The target is a bacterial GYD family protein.

Target sequence: MPTYVTLWKYTRDGLMDMKNTPERYEAVKKIISDAGGKLLSIYGLIGEYDVITIMEMPDEKVAASTVLRICSKGRIVSRTMTALSIDDFLKITKEV

Starting Fv, numbered sequentially along each chain: VH: QVQLQESGPGLVKPSQTLSLSCTVSGGSVNDGFYTWSWIRQYPGKGLEWIGYILDEDKIKYNPSLKSRITISQHTSENQFSLKLNSVTVADTAVYYCARREVIFGPADEFDIWGQGTMVTVSS VL: QSVLTQPPSASGSPGQSVTISCTGTSSDVEDLDGVSWYQHHPGKAPKLIISEVDKRPSGVPDRFSGSKSGNTASLTVSGLQAEDEAEYYCSSLDDNRNTVFGGGTKLTVL

Structure prediction before any mutation:
Amino acid sequence: MPTYVTLWKYTRDGLMDMKNTPERYEAVKKIISDAGGKLLSIYGLIGEYDVITIMEMPDEKVAASTVLRICSKGRIVSRTMTALSIDDFLKITKEV
Amino acid sequence: QVQLQESGPGLVKPSQTLSLSCTVSGGSVNDGFYTWSWIRQYPGKGLEWIGYILDEDKIKYNPSLKSRITISQHTSENQFSLKLNSVTVADTAVYYCARREVIFGPADEFDIWGQGTMVTVSS
Amino acid sequence: QSVLTQPPSASGSPGQSVTISCTGTSSDVEDLDGVSWYQHHPGKAPKLIISEVDKRPSGVPDRFSGSKSGNTASLTVSGLQAEDEAEYYCSSLDDNRNTVFGGGTKLTVL
């Protein structure tokens, strides 16, 4: 399955309910799993972004729909990147 | 449109188990964006939250009732259920099922409720 | 014992304004940042009327408003109408993230 890295930033409204983070974490794990994906890693960040997730998803349509639905309430915004394993990335750089 | 409907017996004898189901229509009980709650109102008292289910691995119970409660999800029937063991007259109430959004929505917003079902505990 | 205290009753005449209070324990000020209010007519399902202190869900008349000062949240019903006669409950999370409801306020329209 392809790997996606998403950087998340709380909006003003999202910052007002940060105490809900434990319930959100459990729900995000379920949402990704139900979509046929897997949450590989999640970290809280210090700086411009607030959370980073690394996940496998079946394809970019499933990844996009999941991220957009999470953002749909206006409490969090995101930037998503497709990621390659370091081994696959190095294979590609050898063919350049 | 999502709708919730409670079902179960209206009369239960003391010391027995109260069993209720909530049927979800127009949506999925397995939708990870929501938790599914049981809430009751005892005559002469206010509302009391009983507990919620996200899935079989994440369930939360009101500590005052925890030893007697089981909440379960039944995805094939699109339902979730409540079992309350060892009932007494104090468990006589109107029982509601309700939905709450958990992904970046308001923390304490039960946006959709069932109509409620009256349960009387009496000999 | 409820951690959210409401007056047991309130009243007003048609067209007037009434404010119902909901007071948390002194250590729980941040808990009221997510406070919600429910209108409950006997025999019907409770209805969410205010979320997150002051936000009205779609379909709730603008004569319902919410506010917060310190550890006290307030629901104000302006332009009272007969159908506003109901029980009103505030709700929030306690320190263990369990849902709690206030004791309820019976609003009478005189």
């Amino acid at each position: 399955m392809p790997t996606y890295v998403t950087l998340w930033k709380y909006t003003r409204d999202g910052l007002m309910d940060m105490k809900n983070t434990p319930e959100r974490y459990e729900a995000v794990k379920k949402i990704i799993s139900d979509a046929g994906g897997k949450l590989l890693s999640i970290y809280g960040l210090i700086g411009e972004y607030d959370v980073i997730t690394i996940m496998e998803m079946p394809d970019e349509k499933v990844a996009a729909s999941t991220v957009l639905r999470i953002c749909s309430k206006g409490r969090i915004v995101s930037r998503t990147m497709t990621a390659l394993s370091i081994d696959d990335f190095l294979k590609i750089t050898k063919e350049v | 449109q999502v709708q919730l409907q409670e079902s179960g017996p209206g009369l239960v004898k003391p010391s027995q188990t109260l069993s209720l189901s909530c049927t979800v229509s127009g949506g999925s009980v397995n939708d990870g964006f929501y938790t599914w709650s049981w809430i009751r109102q005892y005559p002469g008292k206010g509302l009391e939250w009983i507990g919620y289910i996200l899935d079989e691995d994440k369930i939360k119970y009101n500590p005052s009732l925890k030893s007697r409660i089981t909440i379960s999800q039944h995805t094939s029937e699109n339902q979730f259920s409540l079992k309350l063991n060892s009932v007494t007259v104090a468990d006589t109430a109107v029982y509601y099922c309700a939905r709450r959004e958990v992904i970046f929505g308001p923390a304490d917003e039960f946006d959709i409720w069932g109509q409620g079902t009256m349960v009387t505990v009496s000999s | 014992q409820s951690v959210l205290t409401q007056p047991p009753s309130a009243s007003g005449s048609p067209g007037q304004s009434v404010t119902i209070s909901c007071t948390g324990t002194s250590s729980d000020v941040e808990d009221l940042d997510g406070v919600s209010w429910y209108q409950h007519h006997p025999g019907k399902a409770p209805k969410l009327i205010i979320s997150e202190v002051d936000k009205r869900p779609s379909g709730v008349p603008d004569r319902f408003s919410g506010s917060k000062s310190g550890n006290t949240a307030s629901l104000t019903v302006s332009g009272l109408q007969a159908e506003d006669e109901a029980e009103y409950y505030c709700s929030s999370l306690d320190d263990n993230r369990n849902t709690v409801f206030g004791g309820g306020t019976k609003l009478t329209v005189l």

All structures and binding effects here are computed, and none has been measured.

We begin with VH Y34M, replacing a tyrosine that only grazes target R69. Predicted affinity is much lower than for the starting Fv, which remains the current lead. No reliable bound arrangement emerges. So faint a contact hardly explains this, and the ring may instead support the antibody's own loops.

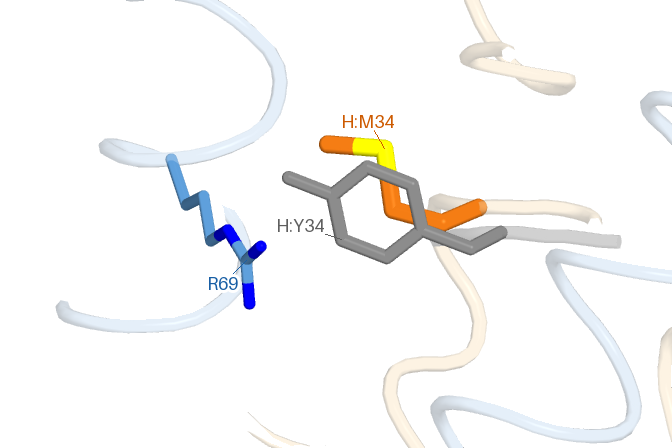
VH Y34M near target R69, with the old side chain gray, the new one orange and target residues blue. Throughout, dashed lines are the polar contacts of just the one model drawn; the text goes by what most predictions agree on, which may be fewer bonds.

The next design pairs VH F33V with VL R97Y. The phenylalanine rests on target I31, R69 and I70, while the arginine hydrogen-bonds to target K19 and N20 and forms a salt bridge with E23. Together the mutations are predicted to weaken affinity severely. The complex cannot be modelled with confidence, and either the lost ring or the lost charge could be responsible.

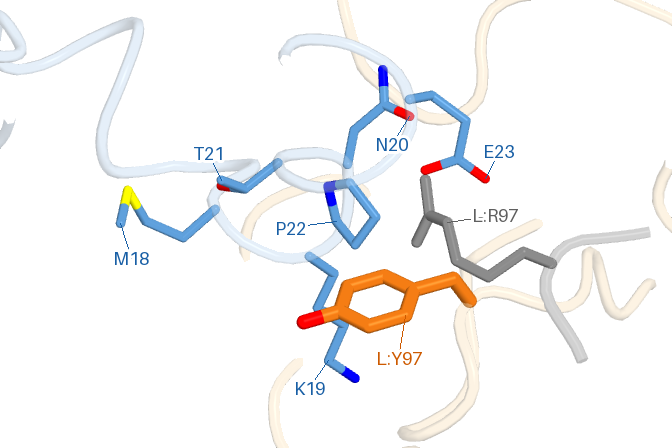
VL R97Y beside target K19, N20 and E23.

VL G34H adds a side chain at a CDR-L1 position with no consistent target contact. With it, the Fv is expected to rank far above the current lead as a binder, and it becomes the new lead. The histidine lies against target D17 and hydrogen-bonds to it, probably supplying a polar anchor that glycine cannot. Elsewhere, target E23 trades its salt bridge with VL R97 for a hydrogen bond with VH Y52.

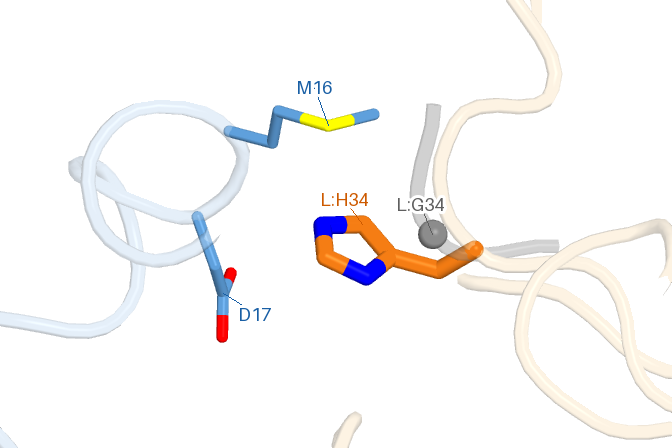
VL G34H beside target M16 and D17.

VH E101D shortens a CDR-H3 acid that leans on target K73. This variant has much lower computed affinity than the current lead. The aspartate keeps that contact and even adds a salt bridge, while VH I103 slips off target R24. The local contacts do not explain the drop.

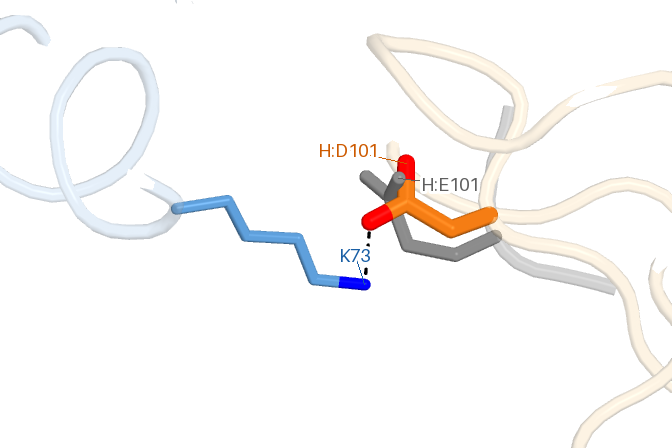
VH E101D next to target K73.

VH R100K, E101D and V102N change consecutive CDR-H3 residues. The arginine pairs with target E23, the glutamate touches target K73, and the valine contacts target E23 while its backbone bonds to N20. The combination is predicted to weaken affinity. The aspartate forms a salt bridge with target K73, but neither lysine nor asparagine holds E23, which may contribute to the loss.

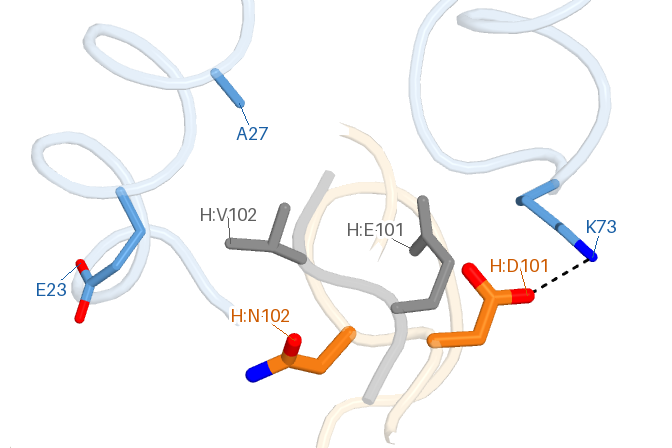
VH V102N and E101D with target E23, A27 and K73.

VH F33M replaces the CDR-H1 ring covering target I31, R69 and I70. As a predicted binder, this design falls far below the current lead. Methionine reaches target I31 and R69 but misses I70, suggesting that a flexible chain fills this patch less well than a broad ring.

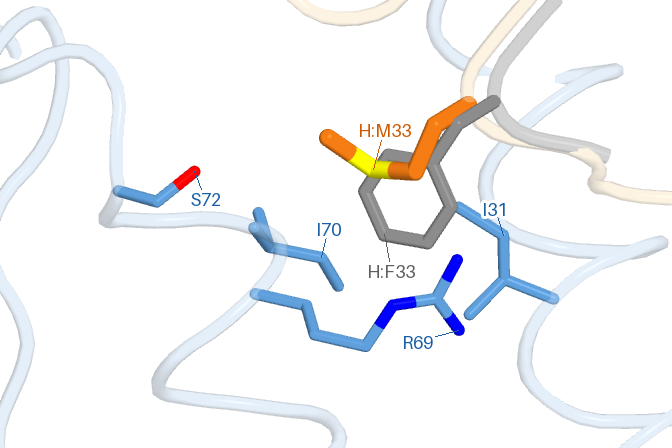
VH F33M against target I31, R69 and I70.

VH V102I enlarges the valine that touches target E23 and bonds through its backbone to N20. Modelled affinity is lower than the current lead's. Isoleucine keeps the packing but loses the hydrogen bond, so the extra bulk may displace the main chain.

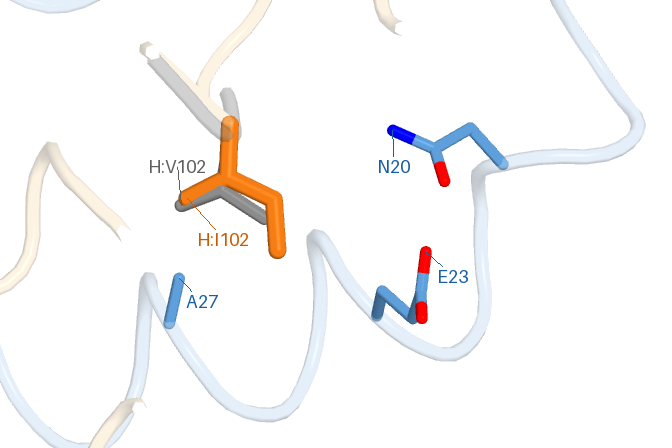
VH V102I near target N20, E23 and A27.

VH A107P alters a CDR-H3 alanine that has no persistent partner on the target. The mutation is predicted to leave affinity about as it is, and the lead stands. Proline only brushes target N20 and E23, apparently too lightly to matter.

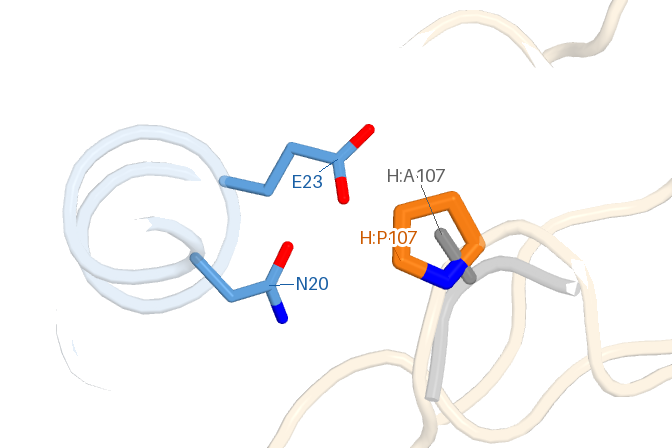
VH A107P near target N20 and E23.

Another design combines VH A107P with VH F104G, removing a ring that sits against target Y10, R24, R75 and I76. It is expected to rank above the current lead in binding, and both mutations carry forward. The glycine backbone bonds to target R75, the proline settles on target N20, and VH V102 gains a backbone bond to target R24. Since proline alone changed little, glycine probably drives the gain, perhaps working with it to reseat the loop.

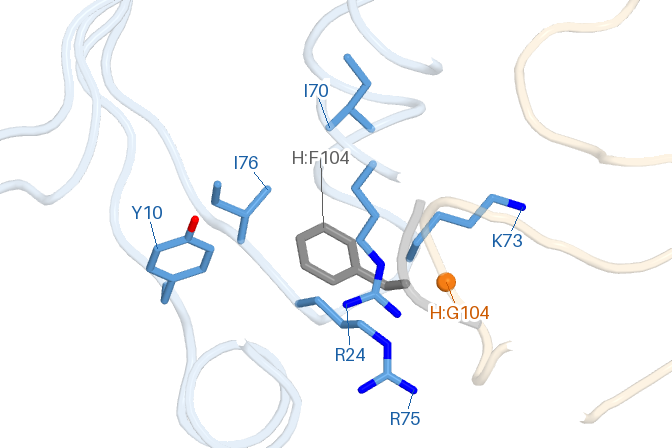
VH F104G among target Y10, R24, R75 and I76.

VH N30D and D31W come together with VL E52K. The original asparagine hydrogen-bonds to target K30, and the two acids pair with target R69 and R75, respectively. Predicted affinity is far lower than the current lead's. There is no trustworthy model of the complex, but removing acidic partners from both arginines, and putting a lysine by one, plausibly spoils the charge match.

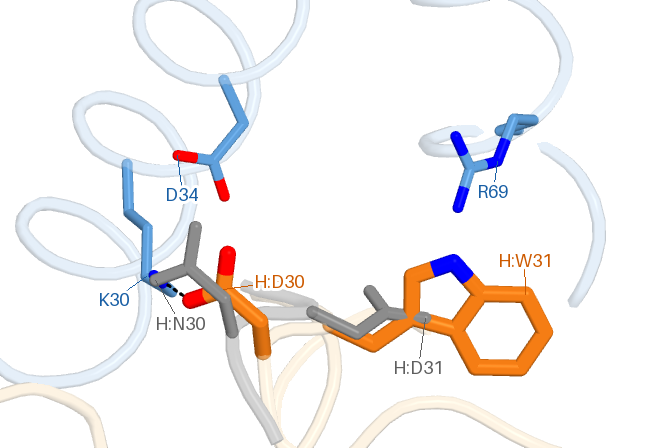
VH N30D and D31W near target K30, D34 and R69.

VH R100K, on its own, swaps the arginine paired with target E23. It leaves computed affinity essentially unchanged and is not kept. Lysine makes no lasting target contact, so that salt bridge seems dispensable, or is offset by new packing of VH I103 on target A27 and VH P107 on target D17.

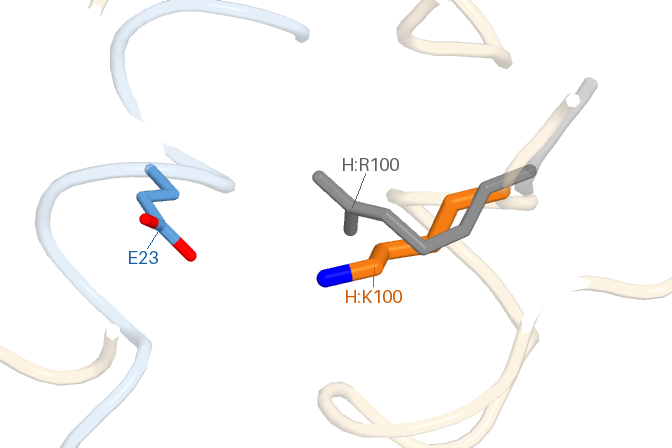
VH R100K near target E23.

VH D31F and D55W put aromatics in place of aspartates that respectively pair with target R69 and rest on target K30. With these, the Fv is expected to bind far less well than the current lead. Both rings find those same partners, and the tryptophan bonds to the backbone of target E26. However, the salt bridge goes, and VH N30 and L54 lose contacts with target K30, losses that may outweigh the new interactions.

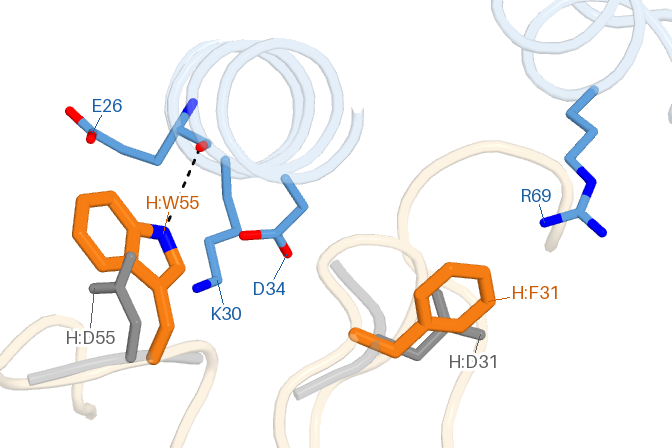
VH D55W and D31F with target E26, K30 and R69.

Next come VH F33D, E101D and G104Y. In the current lead, the phenylalanine covers target I31, R69, I70 and K73, the glutamate pairs with K73, and the glycine backbone bonds to R75. The variant's modelled affinity is much lower. VH D33 forms salt bridges with target R69 and K73, VH D101 holds K73, and the tyrosine lies on K73 and R75. Uncovering target I31 and I70 may be costly, as may losing the backbone bonds from VH V102 and G105 to target R24, but these effects cannot be separated.

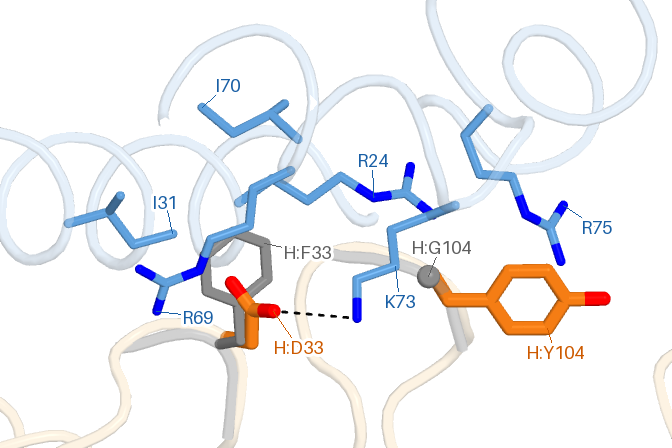
VH F33D and G104Y with target R24, I31, R69, I70, K73 and R75.

VH Y34R changes the tyrosine at the fringe of target R69. It is predicted to weaken affinity sharply. The arginine lands near the similarly charged target K73, and VH Y52 and R100 lose contacts with target E23. Repulsion may contribute, but neutral methionine also fared badly, which points to a need for the tyrosine itself.

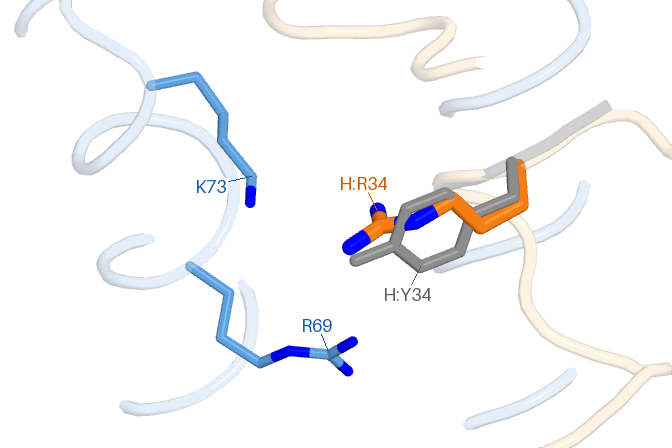
VH Y34R near target R69 and K73.

VH F33R and D55Y replace the ring over target I31, R69, I70 and K73 and the aspartate against target K30. The prediction places this binder below the current lead. Tyrosine adds hydrogen bonds to target E26, while arginine retains only target I31 and R69. Poorer coverage and a positive charge beside target R69 are plausible costs, though neither mutation is tested alone.

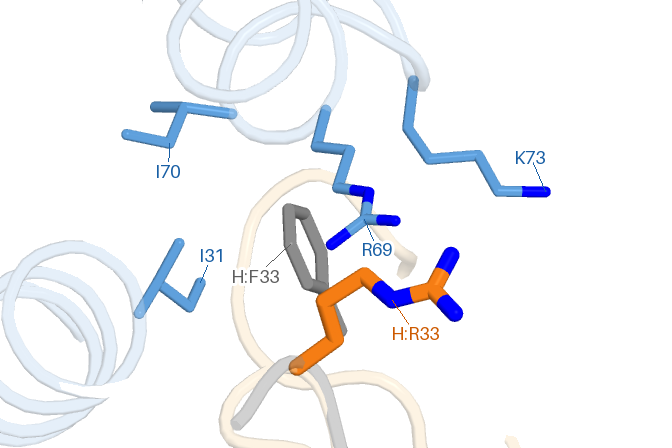
VH F33R with target I31, R69, I70 and K73.

VH K58N, E101D and P107L alter residues that contact target E26, K73 and N20, respectively. Predicted affinity is higher, and this design becomes the current lead. Asparagine stays on target E26, aspartate both packs and pairs with K73, and leucine spans N20 and E23. Target E23 also switches from VH Y52 and R100 to VL R97. Leucine's reach may help, but no single mutation can take the credit. Evidently VH E101D, so damaging alone in an earlier lead, can be accommodated in this setting.

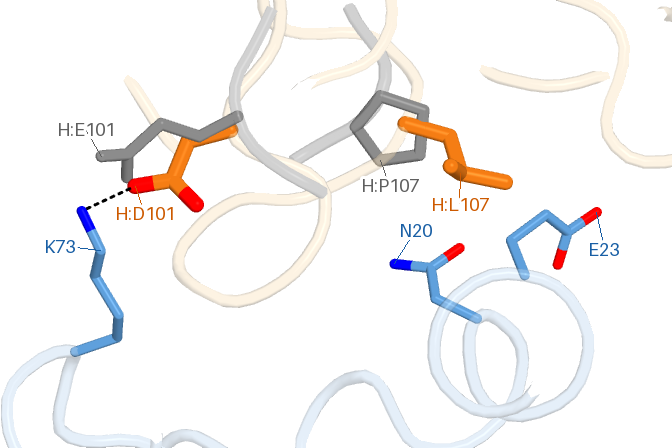
VH P107L and E101D with target N20, E23 and K73.

VH N30S, L54F and L107A touch all three VH loops. The asparagine hydrogen-bonds to target K30, VH L54 lies across target E26, A27 and K30, and VH L107 covers target N20 and E23. The set is predicted to weaken affinity greatly. Phenylalanine keeps the same partners, but serine retains only the backbone bond and alanine scarcely reaches target N20. Either shortened side chain could account for the loss, though a poor fit of the ring is not excluded.

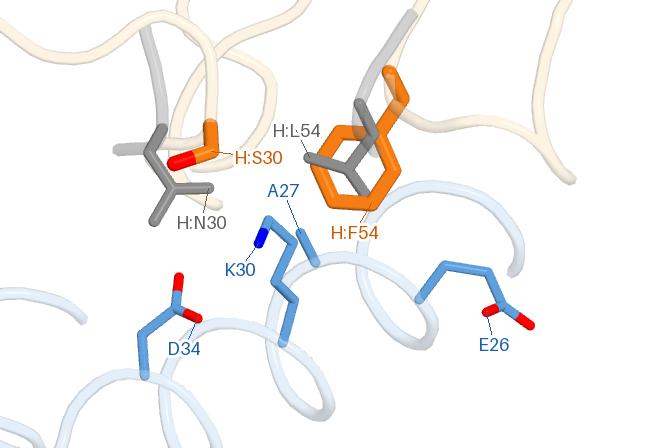
VH L54F and N30S along target E26, A27, K30 and D34.

VH I103A trims a side chain nestled against target I31, I70 and K73. With it, the Fv ranks far below the current lead in predicted binding. The backbone bond to target R24 survives, but the packing disappears, arguing that hydrophobic bulk matters here.

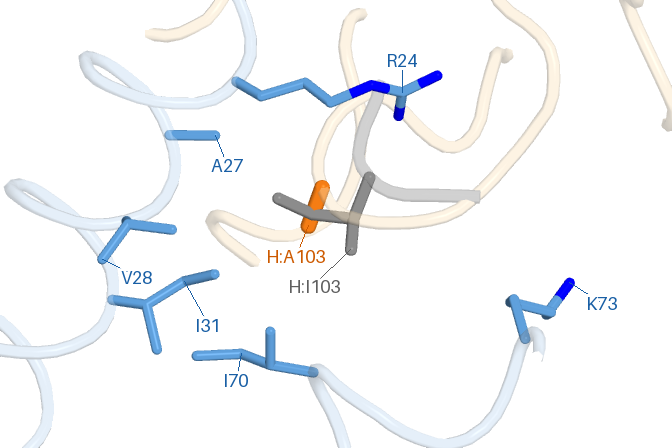
VH I103A with target R24, I31, I70 and K73.

The best design overall carries VH K58N, E101D, F104G and A107L with VL G34H. Its interface is confidently modelled, and it is predicted to bind far better than the starting Fv.

Final sequence: VH: QVQLQESGPGLVKPSQTLSLSCTVSGGSVNDGFYTWSWIRQYPGKGLEWIGYILDEDNIKYNPSLKSRITISQHTSENQFSLKLNSVTVADTAVYYCARRDVIGGPLDEFDIWGQGTMVTVSS VL: QSVLTQPPSASGSPGQSVTISCTGTSSDVEDLDHVSWYQHHPGKAPKLIISEVDKRPSGVPDRFSGSKSGNTASLTVSGLQAEDEAEYYCSSLDDNRNTVFGGGTKLTVL

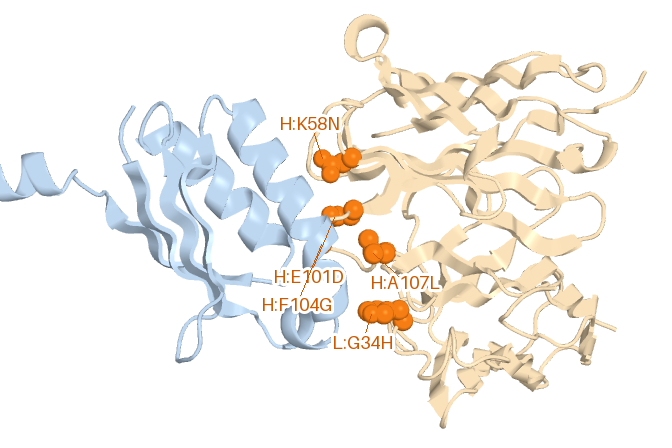
The final complex, with the target pale blue, the binder pale orange and side chains that differ from the start as orange spheres.

For this target, the predictions favor hydrophobic cover over its I31 and I70, supplied by phenylalanine at VH 33 and isoleucine at VH 103. In CDR-H3 they favor valine at VH 102 and glycine at VH 104, with the loop's backbone bonding to target R24 and R75. Leucine at VH 107, over target N20 and E23, is supported in combination with VH N58 and D101. Around this core, they favor histidine at VL 34 for target D17, and the best design keeps VH N30 on target K30 and acids at VH 31, VH 101 and VL 52 facing target R69, K73 and R75. They argue against replacing VH Y34, shrinking or charging the hydrophobic core, and assuming that an added salt bridge or a larger ring will strengthen binding.